Designing a minibinder against the mercury transport protein MerP2

How does a small protein cover a greasy patch while also satisfying the charged groups around it? That is the problem posed by this site on MerP2, a periplasmic component of mercuric transport from Alphaproteobacteria. Exposed leucine and isoleucine side chains lie close to a glutamate and an arginine, whose charges are costly to remove from water without a partner.

Target sequence: MKTLHLIALTASLLASGAAFAAEQTVTLNVANATCELCGPIVKRALSNVSGVLAVDVSEATDGAIAKVRFDDGKTNVAALITATTNAGYRSKVSQ

Starting minibinder, 78 residues: SPYPEAYYVARVRAFPGVDPAILEEVRRLIREFYRRARGEDPELFLDVALEAFREYFERGDRERALEVWRRGIERYPQ

Predicted complex (target, then binder):
């Protein structure tokens, strides 16, 4: 009984460490990002967030669309929206 | 401000073939940006604008190199 408890404890620790580097993708609608430099600025702002793995910014009718791949253990969608807002571009999750 | 005007002016001055007229226009555009942006993360715009300037300038397109800066600052209201 004592040795089974030690084995169960170590197995739980390993499972915790290995399973949770989850990549997530979010699409943001970025308002008013219509200028020649606007897309590159949004891309750099998002890329500077710790935990962001890749950023693709494309043109849209009234702004830009940012596709962001990120480590959800390091950052979240709210932080990504804050990053674009601090760069001068409000954004929302795309529906 | 973490990136004063002099830093970006020095970066442009270091490009081969930049003359005083180009440098004075760059200084004017950087000042216009600081007036409009009011300190909101100025390094993102200026770093991106500097890279675009370098790319056009290296291709010999001096007019486009300056125009990228002018069009970029139009995003920010006066």
């Amino acid at each position: 009984m004592k040795t089974l408890h030690l084995i169960a404890l170590t197995a739980s620790l390993l499972a915790s460490g290995a399973a949770f580097a989850a990549e997530q993708t979010v699409t943001l609608n970025v308002a008013n990002a219509t200028c020649e430099l606007c897309g590159p600025i949004v891309k750099r702002a998002l890329s500077n967030v710790s935990g962001v793995l890749a950023v693709d910014v494309s043109e849209a009718t009234d702004g830009a669309i940012a596709k962001v791949r990120f480590d959800d253990g390091k950052t979240n969608v709210a932080a990504l929206i804050t990053a674009t807002t601090n760069a001068g571009y409000r954004s929302k999750v795309s529906q | 401000s973490p990136y004063p005007e002099a830093y970006y002016v020095a970066r442009v001055r270091a490009f081969p073939g930049v003359d005083p007229a180009i440098l004075e226009e760059v200084r004017r555009l950087i000042r216009e940006f600081y007036r409009r942006a009011r300190g909101e993360d100025p390094e993102l715009f200026l770093d991106v604008a500097l890279e675009a300037f370098r790319e056009y300038f290296e291709r010999g397109d001096r007019e486009r190199a300056l125009e990228v800066w002018r069009r970029g600052i139009e995003r920010y209201p006066q």

Every structure here, and the effect of every mutation, comes from computation rather than measurement. Each design is made from the best one so far, called the parent sequence, and compared with it.

Do leucine 44 to glutamate, phenylalanine 45 to leucine and tyrosine 56 to phenylalanine compromise predicted binding?

Prediction: Yes, severely, and the binder cannot be placed reliably. In the parent's third helix, Leu44 rests against target Arg44, Ala45 and Ala87, Phe45 meets target Leu37, and Tyr56 hydrogen bonds to target Glu36. Charging a nonpolar contact, shrinking another and removing a bonding hydroxyl could each contribute.

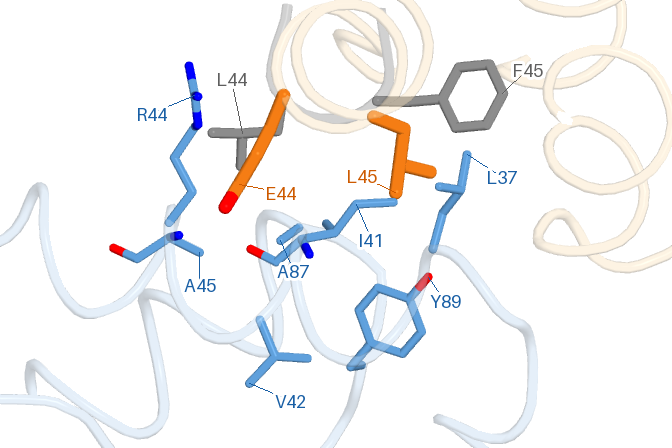
Leucine 44 to glutamate and phenylalanine 45 to leucine, overlaid on the parent's pose, with old side chains gray, new ones orange and target residues, including Leu37, Arg44 and Ala87, blue. Only one of the repeated predictions is pictured each time, with dashes for its possible hydrogen bonds; the discussion ignores those that don't recur across predictions.

How does a design with alanine 52 to glutamate, arginine 64 to methionine and arginine 71 to lysine compare in expected affinity?

Prediction: It falls far short of the parent, with no dependable bound arrangement. Binder Arg64 normally forms a salt bridge with target Glu36, which binder Arg71 also grazes. Methionine cannot pair charges, and the new glutamate may put an acid beside the target's nonpolar Leu37.

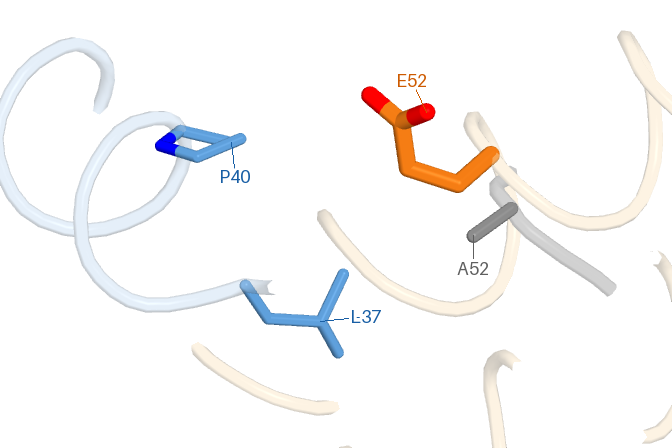
Alanine 52 to glutamate, with target Leu37 and Pro40.

Should I expect glutamate 40 to proline to leave binding intact, or change it?

Prediction: Change it, for the better, and this becomes the parent sequence. The loop glutamate has no lasting partner, whereas proline sits against target Asn86. Binder Val68 also reaches target Glu36, and binder Arg75 leaves target Gly88 and Tyr89 for Cys35 and a hydrogen bond to Thr34. Proline may help both by adding contact and by stiffening the loop.

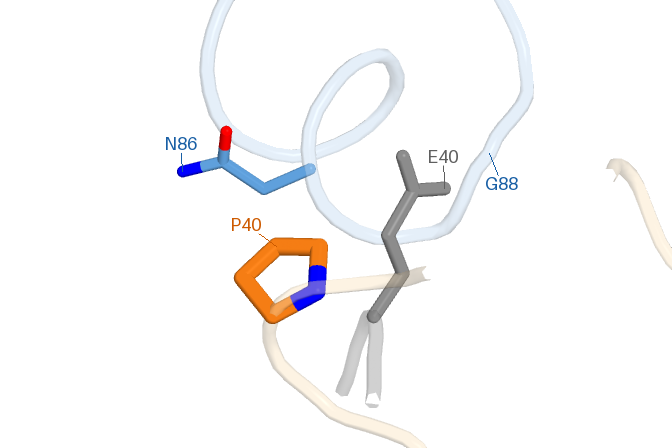
Glutamate 40 to proline, with target Asn86 and Gly88.

Do aspartate 41 to asparagine, alanine 52 to glycine and arginine 75 to glutamate weaken modelled binding?

Prediction: Yes, they weaken it. Binder residue 75 stays against target Cys35 but loses its hydrogen bond to Thr34. Glycine gives up a light touch on target Leu37 and may loosen its helix, while residue 41 still skims target Asn86. Binder Tyr56 loses packing against target Glu36, and a new hydrogen bond from binder Tyr76 to the target's Ala87 backbone evidently does not compensate.

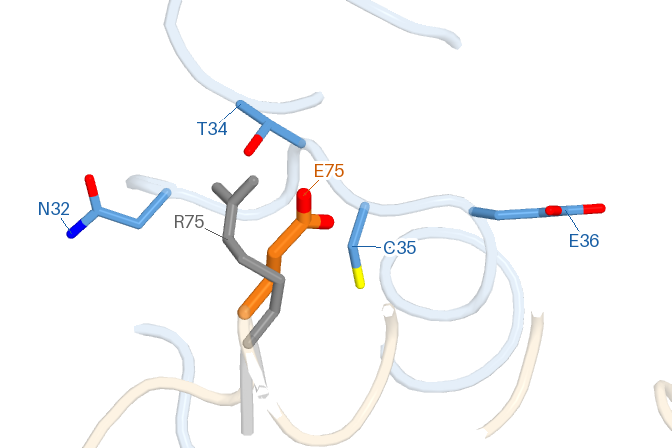
Arginine 75 to glutamate, with target Asn32, Thr34, Cys35 and Glu36.

How does alanine 21 to glutamate compare with the parent in predicted affinity?

Prediction: It matches closely, and the parent stays. This position in the binder's second helix makes no persistent contact with the target as either residue, which probably explains the tolerance.

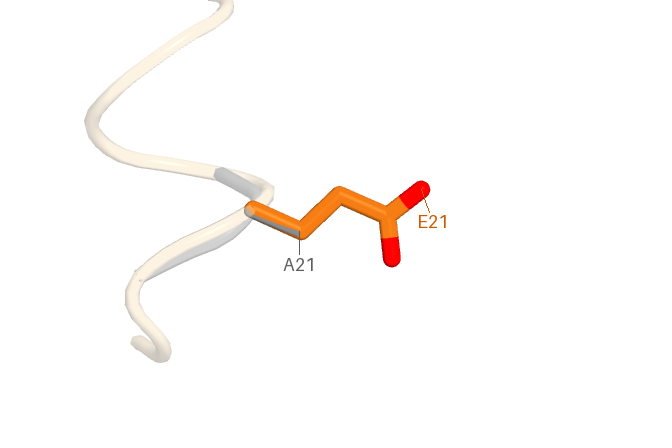
Alanine 21 to glutamate, with the old binder overlaid on the new pose and no target residue near enough to draw.

Is aspartate 41 to serine expected to preserve binding, or alter it?

Prediction: Preserve it at about the same level, so the parent is unchanged. Serine in this binder loop fits more closely against target Asn86 than aspartate does, without apparent benefit.

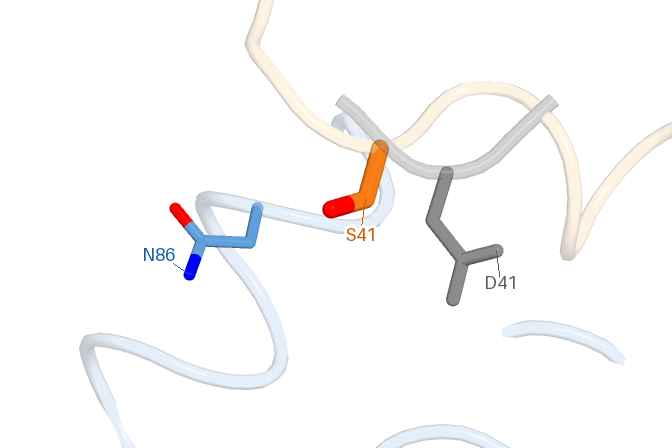
Aspartate 41 to serine, with target Asn86.

Does combining alanine 21 to glutamate, aspartate 41 to serine and glycine 72 to alanine compromise computed binding?

Prediction: No, it is a large improvement, and all three mutations join Pro40 in the parent sequence. Binder Glu21 and Ser41 have no stable target contact, and Ala72, like the glycine, only brushes target Leu37. The contacts change elsewhere. Binder Phe45 shifts from target Leu37 to Ala87, binder Arg71 gains a salt bridge with target Glu36, and binder Arg75 reaches target Ile41. Binder Leu44 and Val68 release target Ala87 and Glu36, respectively.

Because the first two mutations are each neutral alone, a plausible inference is that alanine, a better helix former than glycine, steadies the fourth helix. It is not tested alone, however, so a joint effect remains possible.

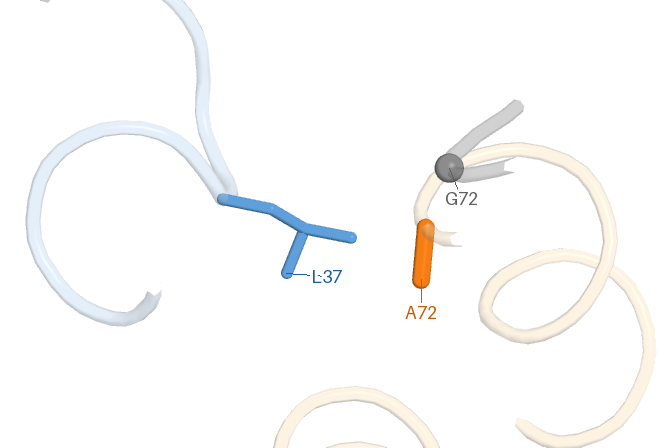
Glycine 72 to alanine beside target Leu37, with the old binder overlaid on the new pose.

How does phenylalanine 45 to tyrosine compare with this new parent in modelled affinity?

Prediction: It falls far short. The ring still lies against target Ile41 and Ala87 and even adds a hydrogen bond to the Ala87 backbone. But binder Arg75 loses target Ile41 and Tyr89, and binder Pro77 loses target Ala87. Making room for the hydroxyl seems to cost more than its bond returns.

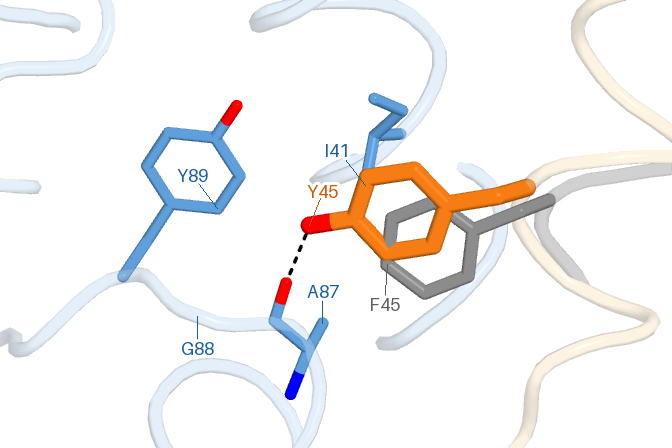
Phenylalanine 45 to tyrosine, with target Ile41, Ala87, Gly88 and Tyr89.

Should I expect leucine 44 to lysine to leave binding as it is, or change it?

Prediction: Change it, much for the worse, leaving the binder's position uncertain. The parent's Leu44 nestles among target Ile41, Arg44 and Ala45. Lysine would bring a charge into this largely nonpolar contact, next to an arginine that probably repels it.

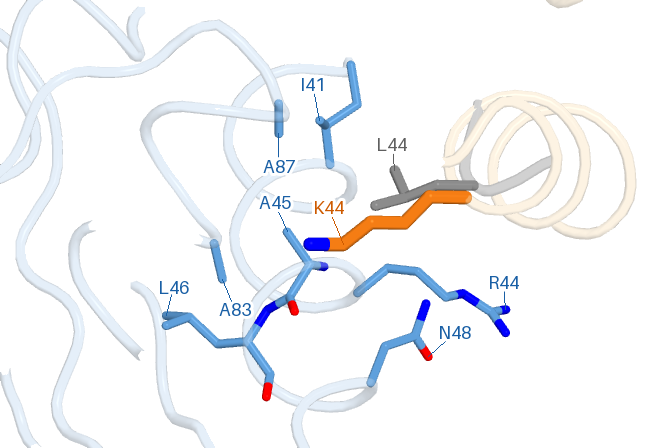
Leucine 44 to lysine, overlaid on the parent's pose near target Ile41, Arg44 and Ala45.

Do arginine 64 to threonine, alanine 72 to methionine and arginine 75 to asparagine impair predicted binding?

Prediction: Yes, greatly, and no trustworthy complex emerges. Threonine cannot keep the salt bridge to target Glu36, and asparagine is probably too short to span target Cys35, Ile41 and Tyr89 as arginine does. Methionine may also crowd target Leu37, though these effects cannot be separated.

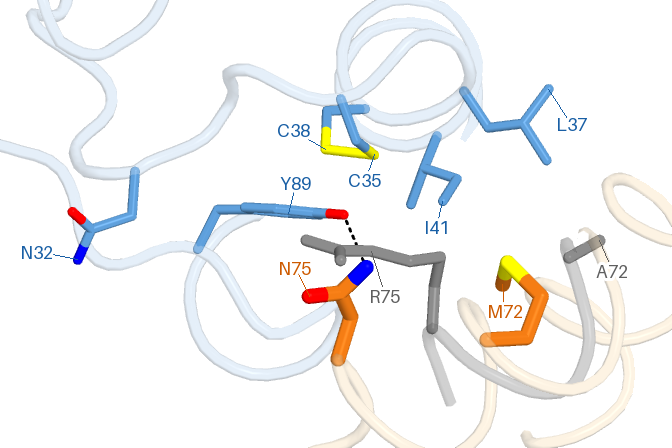
Arginine 75 to asparagine and alanine 72 to methionine, with target Cys35, Leu37, Ile41 and Tyr89.

Where does a design with proline 40 to serine, leucine 44 to glutamate and valine 48 to glutamate stand in expected affinity?

Prediction: Far below the parent, with its placement unresolved. Binder Val48 ordinarily sits at the heart of the site, among target Leu37, Pro40, Ile41 and Arg44. Burying acids there and at binder position 44 is likely costly despite the nearby arginine, and serine removes the ring that meets target Asn86.

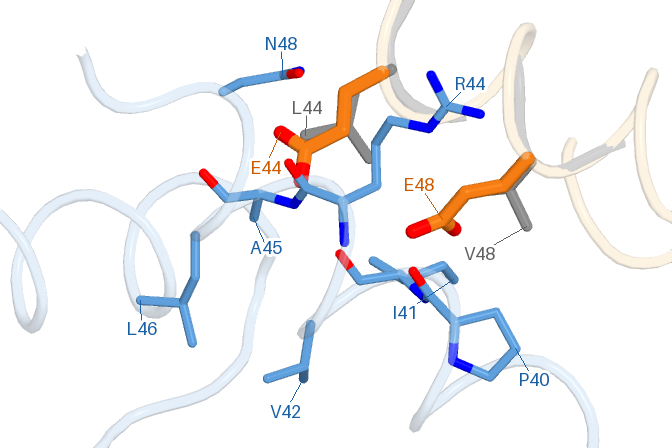
Valine 48 to glutamate and leucine 44 to glutamate, overlaid on the parent's pose near target Pro40, Ile41 and Arg44.

Are phenylalanine 45 to asparagine, aspartate 47 to serine and arginine 75 to tyrosine expected to maintain binding, or shift it?

Prediction: Shift it sharply for the worse, with no credible docked structure. Asparagine offers target Ile41 and Ala87 a small polar group in place of a ring. Serine removes an acid beside target Arg44, and rigid tyrosine may not follow arginine's path to target Tyr89. Any of these could be responsible.

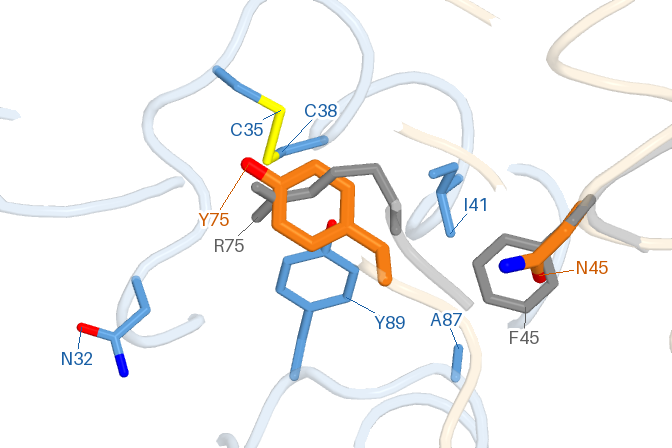
Arginine 75 to tyrosine and phenylalanine 45 to asparagine, with target Cys35, Ile41, Ala87 and Tyr89.

Do valine 48 to lysine, tyrosine 56 to asparagine and arginine 71 to serine compromise modelled binding?

Prediction: Yes, heavily, and the bound geometry becomes unclear. In the parent, Tyr56 and Arg71 both engage target Glu36, which their shorter replacements probably cannot reach. Lysine would also force a long, charged side chain into valine's place by target Leu37 and Ile41.

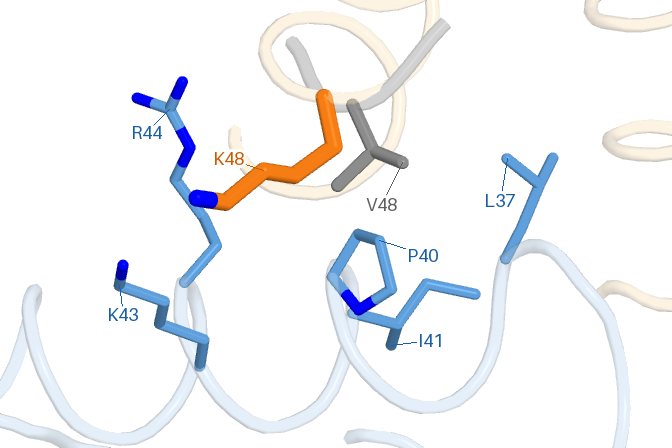
Valine 48 to lysine, overlaid on the parent's pose near target Leu37, Pro40, Ile41 and Arg44.

How does tyrosine 56 to histidine compare with the parent in computed affinity?

Prediction: It falls far short, although histidine keeps a hydrogen bond to target Glu36. Elsewhere, binder Arg75 trades target Ile41 for Cys38. These contacts do not readily explain so large a drop, though tyrosine's size or bonding geometry may matter.

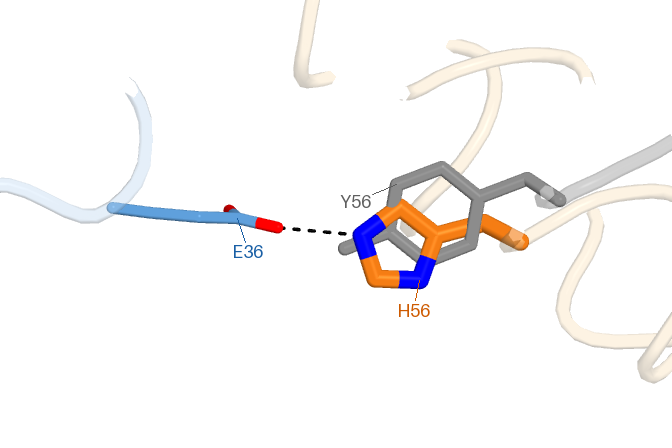
Tyrosine 56 to histidine, with target Glu36.

Should I expect proline 40 to arginine to keep binding steady, or change it?

Prediction: Change it, greatly for the worse. Arginine loses proline's contact with target Asn86 and finds no regular partner. Binder Arg71 also loses its salt bridge to target Glu36, while binder Arg75 settles against target Tyr89. Since glutamate also trails proline here, ring shape and rigidity seem more important than the sign of a charge.

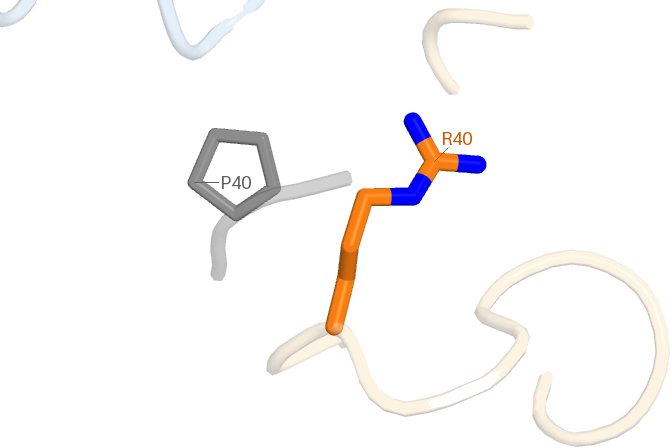
Proline 40 to arginine, with the old binder overlaid on the new pose and no target residue near enough to draw.

Do phenylalanine 45 to glutamine, aspartate 47 to alanine and arginine 64 to valine reduce predicted binding?

Prediction: Yes, by a wide margin, and the binder finds no convincing seat. The design removes the aromatic ring on target Ile41 and Ala87, the acid beside target Arg44 and a salt bridge to target Glu36. The loss cannot be assigned to any one of them.

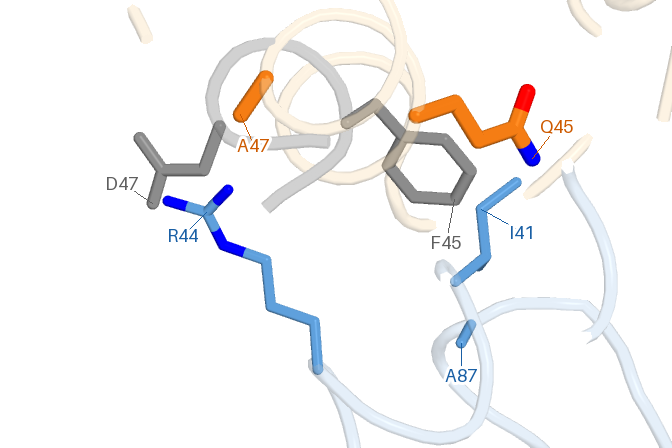
Phenylalanine 45 to glutamine and aspartate 47 to alanine, with target Ile41, Arg44 and Ala87.

How does a design with arginine 27 to glutamate, serine 41 to aspartate and leucine 44 to isoleucine compare in expected affinity?

Prediction: It trails the parent badly, for reasons the contacts leave unclear. Isoleucine meets the same target residues as leucine, and binder positions 27 and 41 have no consistent target partner. Binder Arg75 does lose target Ile41. Isoleucine's different branching or the added negative charge could be involved.

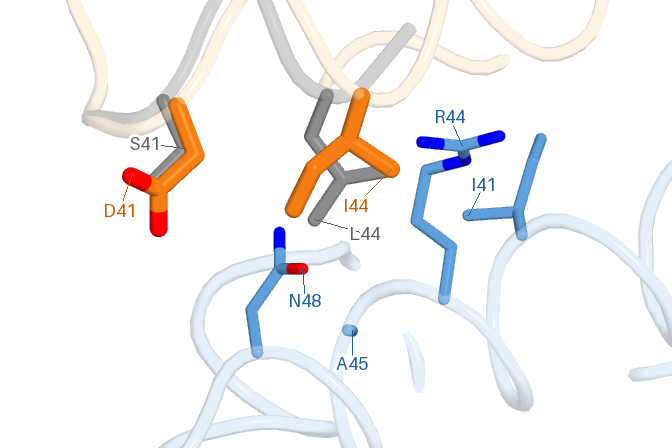
Leucine 44 to isoleucine and serine 41 to aspartate, with target Ile41, Arg44, Ala45 and Asn48.

Is tyrosine 56 to asparagine, on its own, expected to leave binding intact, or change it?

Prediction: Change it, much for the worse. The hydrogen bond to target Glu36 disappears, binder Phe45 leaves target Ala87, and binder Arg75 loses target Ile41 and Tyr89, despite new contacts from binder Leu44, Ala72 and Pro77. Together with the histidine result, this suggests that tyrosine's full reach helps align the wider interface.

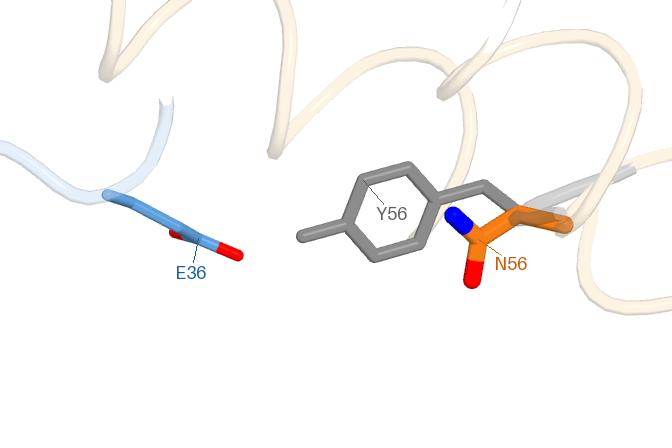
Tyrosine 56 to asparagine, with target Glu36.

The best design overall carries alanine 21 to glutamate, glutamate 40 to proline, aspartate 41 to serine and glycine 72 to alanine. It is predicted to bind far better than the start, with a confidently modelled interface.

Final sequence: SPYPEAYYVARVRAFPGVDPEILEEVRRLIREFYRRARGPSPELFLDVALEAFREYFERGDRERALEVWRRAIERYPQ

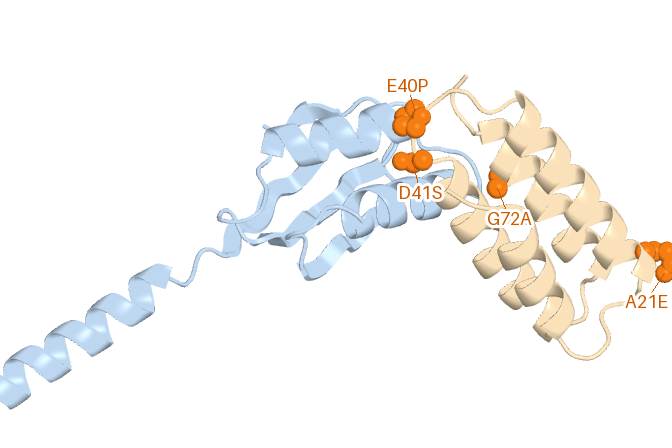
The whole final complex, with the target pale blue, the binder pale orange and side chains that differ from the start as orange spheres.

What, then, does MerP2 want from a binder?

The predictions favor a nonpolar center, with binder Leu44, Phe45 and Val48 covering the surface around target Leu37, Ile41 and Ala87, flanked by binder Val68 on target Leu37 and binder Asp47 against target Arg44. They also favor long polar side chains at the edges: binder Tyr56, Arg64 and Arg71 around target Glu36, and binder Arg75 across target Cys35, Ile41 and Tyr89. Proline is preferred at binder position 40, and probably a small helix former such as alanine at 72. Single mutations support the choices at binder positions 40, 44, 45 and 56, while the rest depend on contacts or combined changes.

The predictions argue against charges in the nonpolar center, a hydroxyl on binder Phe45, a shorter residue in place of binder Tyr56, and removal of the interface arginines. Gaining or keeping a hydrogen bond is not enough to secure predicted affinity, so each mutation is best judged by what happens across the whole interface.